# A minibinder against ribosomal RNA large subunit methyltransferase E

The binder covers a largely helical face of bacterial ribosomal RNA large subunit methyltransferase E, together with neighbouring loops and part of the C-terminal tail. All structures and binding outcomes here come from computation, not experiment.

Target sequence: MSSKMGDRTYRHDVFYKNAKKNNFASRAIYKIDEIDQRFKLFARGDRVLDLGAAPGSWTQYALAAVGPTGRVVGIDLLPLKISLPGYGEFIQGDIREVSVETLVGSGGEPFDVVVSDMAPNTTGVKFTDASRSAALVVCALEMTDRLLKPGGKFVAKIFQGVDFDDALMMLKSRFVRFKVVKPESSRQESKEVYLVAWEHRPEPLPMA

Starting binder, 74 residues: MSEYDRLLARARAVTDFDEAVILLLRMFRLKRRGEVTREQRREFARAMRRRYENAPNPQQAMTILRQIAYILRR

A model of the two together, with the target as the first chain:
Amino acid sequence: MSSKMGDRTYRHDVFYKNAKKNNFASRAIYKIDEIDQRFKLFARGDRVLDLGAAPGSWTQYALAAVGPTGRVVGIDLLPLKISLPGYGEFIQGDIREVSVETLVGSGGEPFDVVVSDMAPNTTGVKFTDASRSAALVVCALEMTDRLLKPGGKFVAKIFQGVDFDDALMMLKSRFVRFKVVKPESSRQESKEVYLVAWEHRPEPLPMA
Amino acid sequence: MSEYDRLLARARAVTDFDEAVILLLRMFRLKRRGEVTREQRREFARAMRRRYENAPNPQQAMTILRQIAYILRR
């Protein structure tokens, strides 16, 4: 990646061209690009945790954005479909079961940005899907309590529906600012939105 | 039957981790709205602890126990 990849406009153009050429099967790169353009999500040198990283669009975007002075760690149940540079790492695993030590690795530094594009497997029962989506967000937020720097940023996919408002209130307790975002690249009939949050205020860990 | 009573009954029977997380989230809503007493929160917490205190996956157990602690906090 060239040193220009820190430039958000140049990064945008490169990923649009690559998405067309490589058929990044996902409109997912357009979603993270839109969020990054609107909210300045990634900066050079950032340490990024990518929850639900497979097949790799968000990981690839983040790697380009943070550059070799940064780091991207991805985790997913599914295998990654891209190759990673030396400052990228992927763990095939379950976020519900992975240890903090595994994610921070040697060095032990927390992350500047946590992103999550996780969704449950859809069952066609929208109530169940909405609740399971909210549960994934709760798990992601629990990870931010331990893994996201004070002042850090958070993005998570969530399905609108039952339990959405309660997950949002849990997010509000942890961040000074937030927005609920429907990306232009999302299908209009989809209930997915993205919670975008800034200025992490870690919850104090409860004492015994 | 109150929402608290339904949540407590489900907490005593829950086996699915995602469901347990949702029960905790909904109890947190009731706490935030002032719709449950401190003693009700303690009883719910005991039910959830019994289900997860010695769970074989320590990260799942920790998530549940930490969420219980938030529910019991003022």

Mutations are always in the binder. Each variant is compared with the parent sequence, the best design up to that point.

## D18S + Q67V

What do D18S + Q67V do?

Result: The modelled interface deteriorates sharply, with no reliable placement of the binder. In the parent, Asp18 forms salt bridges with target Arg96 and Arg132, and Gln67 hydrogen-bonds to target Glu142. Serine lacks the charge and valine the hydrogen-bonding group, so either loss could matter.

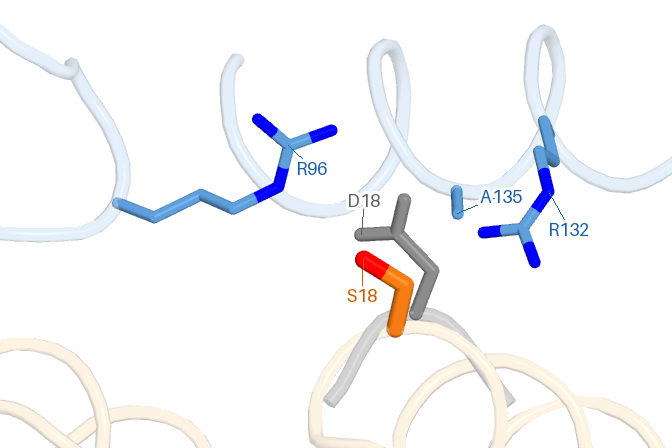
D18S overlaid on the parent pose near Arg96, Arg132 and Ala135, with the old side chain gray, the new one orange and target residues blue. Each close-up shows one of several predicted models, with close polar atoms joined by dashes; the text follows the consensus of the predictions, so the two can differ.

## M62F + I68V

How do M62F + I68V fare?

Result: Predicted affinity increases, and both mutations are kept. Met62 only grazes target Arg146, whereas Phe62 rests against it, a pairing that suits an aromatic ring. Position 68 stays off the target, making Phe62 the likelier, though unproven, cause.

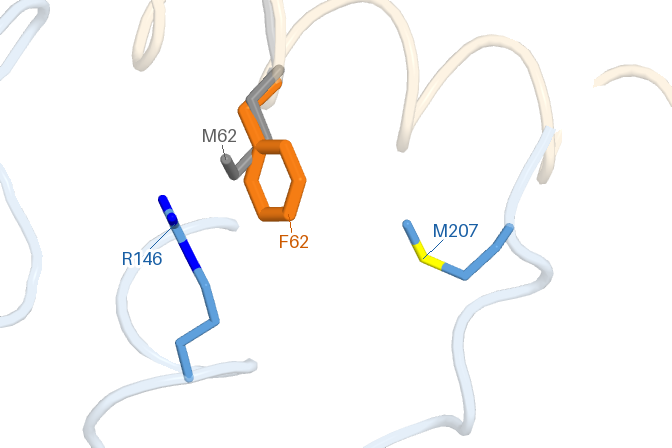
M62F beside target Arg146 and Met207.

## E19K + R73M

What follows from E19K + R73M?

Result: Predicted affinity decreases steeply, and the pose becomes uncertain. The parent's Glu19 pairs with target Lys126, which lysine would repel. Methionine also lacks the group with which Arg73 hydrogen-bonds to the backbone of target Pro204.

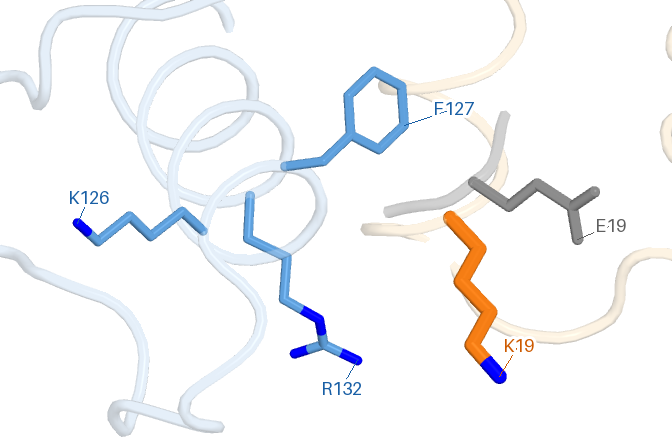
E19K near target Lys126, Phe127 and Arg132.

## I22M + L25K + R26K + A69P

What happens with I22M + L25K + R26K + A69P?

Result: The modelled interface deteriorates greatly, leaving no dependable pose. The parent's Ile22 touches target Phe127, Leu25 covers target Val138 and Met170, and Arg26 binds target Ser131 and Asp163. Lys25 would bring charge to a hydrophobic patch and Pro69 could disrupt helix 4, but the effects cannot be separated.

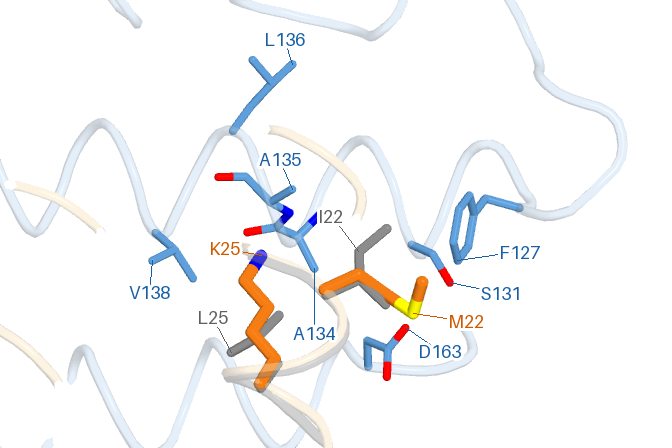
L25K and I22M overlaid on the parent pose near target Phe127, Ser131 and Val138.

## N57Q + R66D

How does the binder respond to N57Q + R66D?

Result: Predicted affinity decreases markedly, with no trustworthy pose. Asn57 lies against target Glu97, and glutamine is a mild substitute. Reversing the charge of Arg66 seems more damaging, since it forms salt bridges with target Glu142 and Asp145.

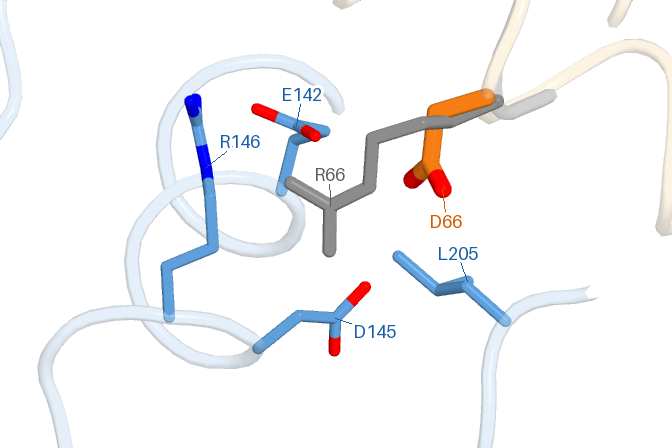
R66D overlaid on the parent pose near target Glu142 and Asp145.

## V21A + R73Y

What is the effect of V21A + R73Y?

Result: The modelled interface deteriorates severely, and the binder's position is unresolved. Val21 sits against target Ala135 and Val138, where alanine probably leaves a gap. Tyrosine may also fail to reproduce the hold of Arg73 on target Pro204 and Pro206.

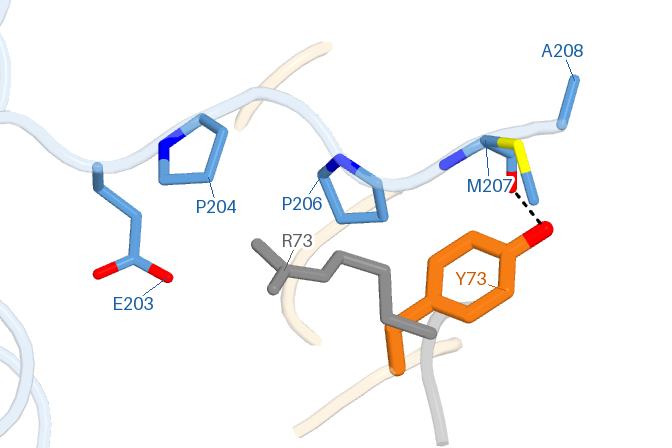
R73Y near target Glu203, Pro204 and Pro206.

## Q59M + R73K

What comes of Q59M + R73K?

Result: Predicted affinity decreases. Gln59 touches target Glu97, Val98 and Ser99 and hydrogen-bonds to target Arg146, while Met59 retains only Glu97. Lys73 loses hold of the target's tail, suggesting that charge alone does not replace arginine there.

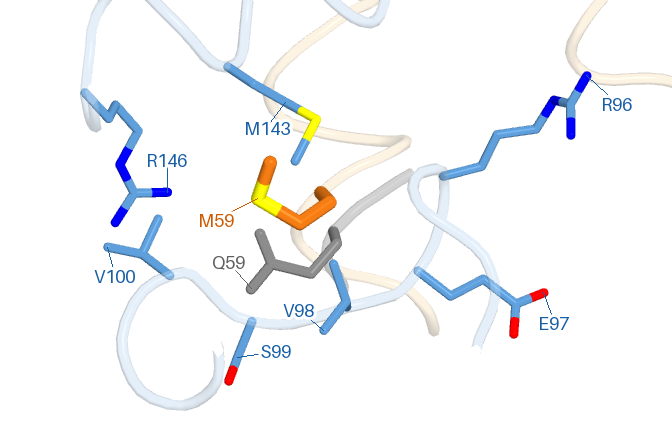
Q59M near target Glu97, Val98, Ser99 and Arg146.

## R29N + A69L

Where do R29N + A69L lead?

Result: The modelled interface deteriorates heavily, and no credible pose emerges. Arg29 bridges target Asp163 and Asp166, which short, neutral asparagine cannot match. Leucine may also crowd target Pro206, the neighbour of Ala69.

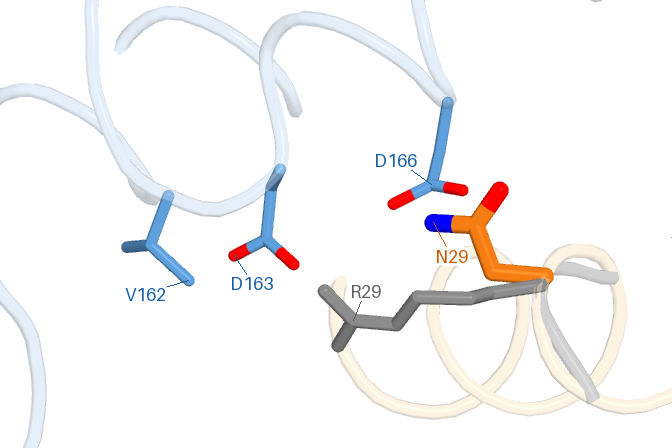
R29N overlaid on the parent pose near target Asp163 and Asp166.

## V21I + T63I

What do V21I + T63I change?

Result: The modelled interface improves, and this variant becomes the parent sequence. Ile21 keeps valine's contacts with target Ala135 and Val138, and Ile63 touches target Glu142 as threonine does. The larger hydrophobic side chains may fill these spaces better, though their partners are unchanged.

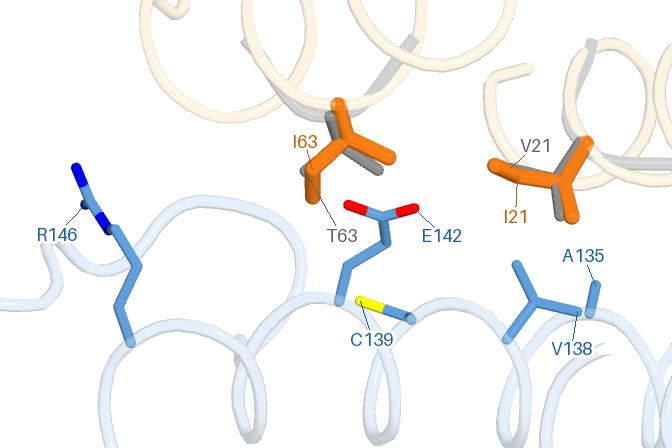
V21I and T63I near target Ala135, Val138 and Glu142.

## F17L + D18Y

How do F17L + D18Y perform?

Result: Predicted affinity decreases. Leu17 still meets target Arg96, as Phe17 does. Tyr18 trades aspartate's salt bridges for packing against target Arg96, Ala135, Leu136 and Cys139. The loss of either the ring at 17 or the charge at 18 could be responsible.

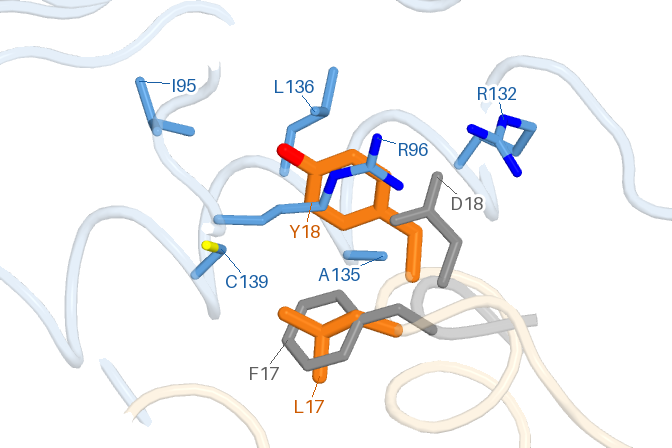
D18Y and F17L near target Arg96, Arg132, Leu136 and Cys139.

## I22T + R26G

What happens under I22T + R26G?

Result: Predicted affinity decreases sharply. Thr22 merely brushes target Ser131, against which isoleucine packs. Gly26 gives up arginine's hydrogen bond to that serine and its salt bridge to target Asp163, and may also loosen helix 2.

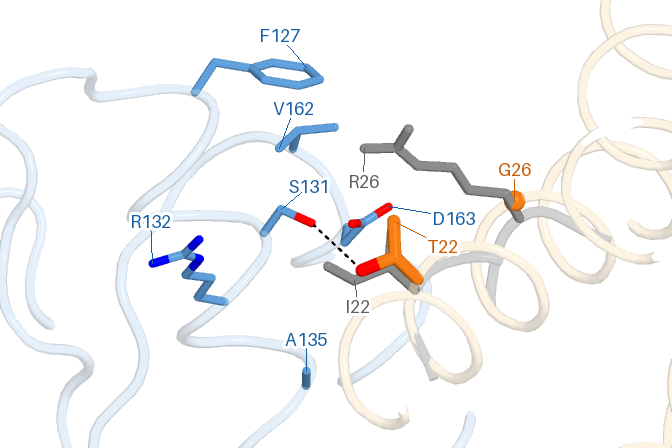
I22T and R26G near target Ser131 and Asp163.

## R26Q + L65Y

What do R26Q + L65Y bring?

Result: The modelled interface deteriorates greatly. Gln26 hardly reaches target Asp163 and loses the bond to target Ser131, again suggesting a need for arginine. Neither residue at 65 engages the target, but tyrosine could disturb the binder's fold.

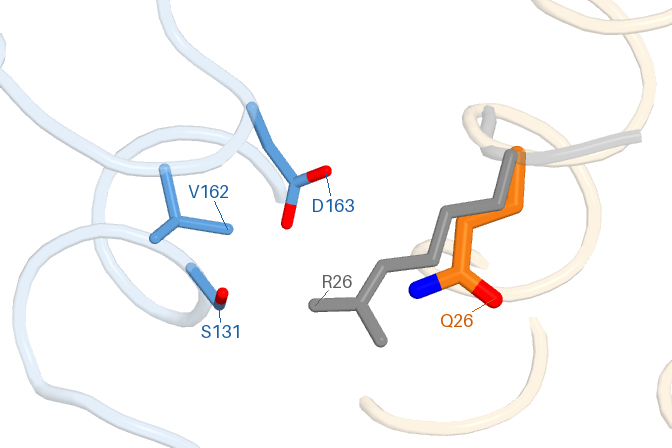
R26Q near target Ser131, Val162 and Asp163.

## Q60L + R66E

How does the design take Q60L + R66E?

Result: Predicted affinity decreases drastically, with no reliable pose. Gln60 only skims target Arg96 and Glu97, so the likelier cause is Glu66, which, like Asp66, would repel target Glu142 and Asp145.

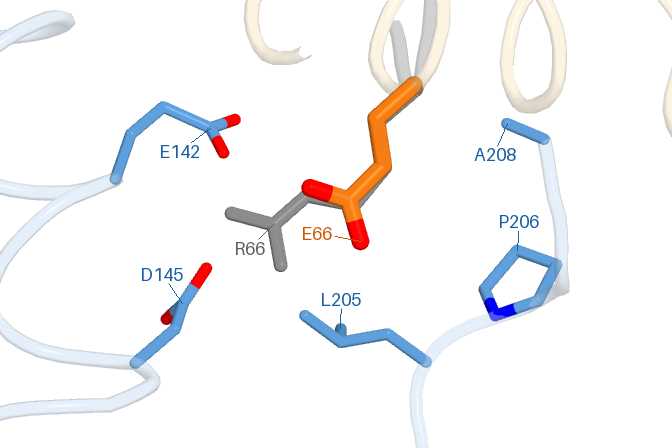
R66E overlaid on the parent pose near target Glu142, Asp145 and Leu205.

## R26F + I63K + R66F + R73I

What results from R26F + I63K + R66F + R73I?

Result: The modelled interface deteriorates severely, and the binder adopts a different pose. Phe26 now lies against target Tyr61, Ala64 and Ala65, Lys63 grazes target Asn22, and Phe66 and Ile73 find no lasting partner. Losing the salt bridges of Arg26 and Arg66 plausibly releases the original site.

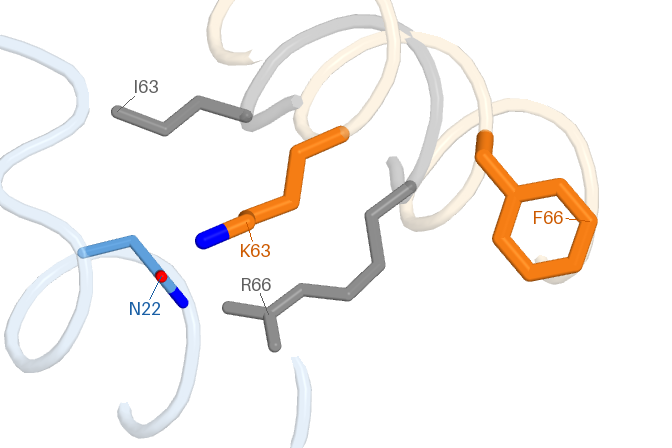
R66F and I63K near target Asn22, with the parent binder overlaid on the variant's pose.

## D18Y + E43A + P58G + Q67M

What is the outcome of D18Y + E43A + P58G + Q67M?

Result: Predicted affinity increases, and all are carried forward. Tyr18 again exchanges salt bridges for packing against target Arg96, Ala135, Leu136 and Cys139, now with Phe17 retained. Met67 leaves glutamine's partner, target Glu142, for hydrophobic Val138 and Met170. Positions 43 and 58 stay off the target. Broader nonpolar contact may explain the gain, and the earlier decrease may reflect F17L, but no mutation is isolated.

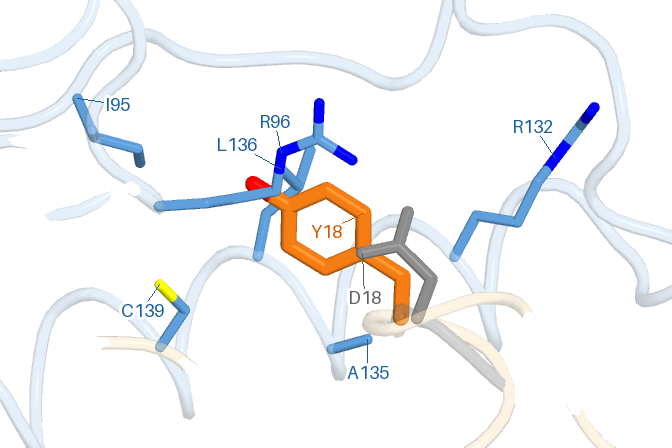
D18Y near target Arg96, Ala135, Leu136 and Cys139.

## A55D + R74D

What difference do A55D + R74D make?

Result: Predicted affinity is essentially unchanged, and the parent sequence stays. Neither loop position engages the target before or after, which probably explains the tolerance for negative charge.

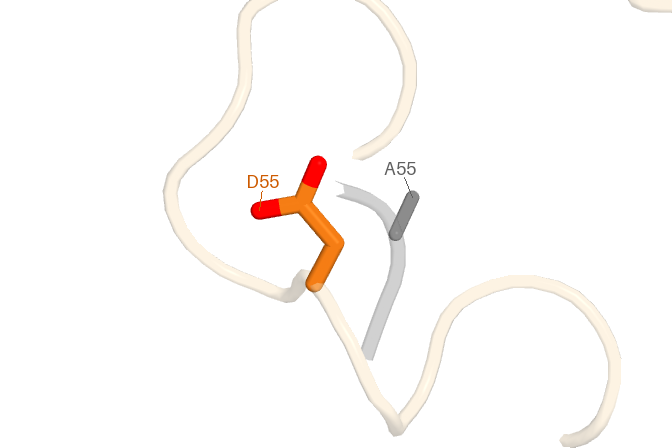
A55D, with no target residue close enough to be drawn.

## What the target asks of a binder

The best design carries D18Y + V21I + E43A + P58G + M62F + T63I + Q67M + I68V. Its interface is confidently modelled, and its predicted affinity is far above that of the start.

Final binder: MSEYDRLLARARAVTDFYEAIILLLRMFRLKRRGEVTREQRRAFARAMRRRYENAPNGQQAFIILRMVAYILRR

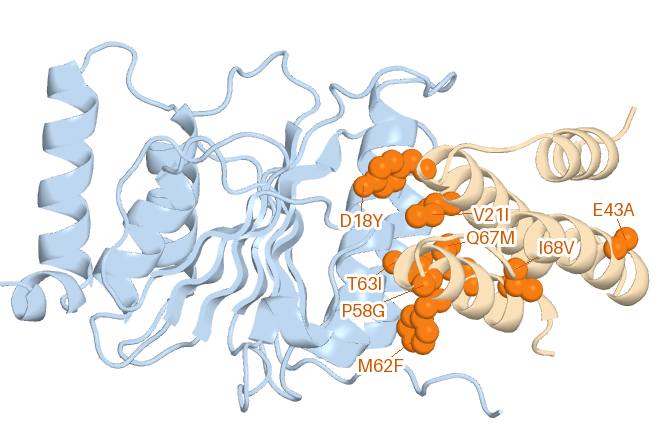
The final complex, with the target pale blue, the binder pale orange and side chains that differ from the start as orange spheres.

The predictions favor a hydrophobic centre on binder helices 2 and 4. Tyr18, Ile21, Ile22, Leu25 and Met67 together cover target Ala135, Val138, Cys139 and Met170, with Ile63 against target Glu142. Aromatic Phe17 and Phe62 lie against target Arg96 and Arg146.

Around that centre, they favor long, positive side chains facing the target's acids: Arg26 and Arg29 at Asp163, Arg29 and Arg32 at Asp166, Arg66 at Glu142 and Asp145, and Arg73 at Glu203. Polar Gln59 supplies hydrogen bonds to target Arg146 and the Val98 backbone.

Because mutations come in groups, these preferences are inferred. The predictions argue against replacing the arginines at 26, 29, 66 and 73, especially with an acid at 66, and against smaller side chains at 21 and 22, lysine at 19 or 25, and proline within helix 4.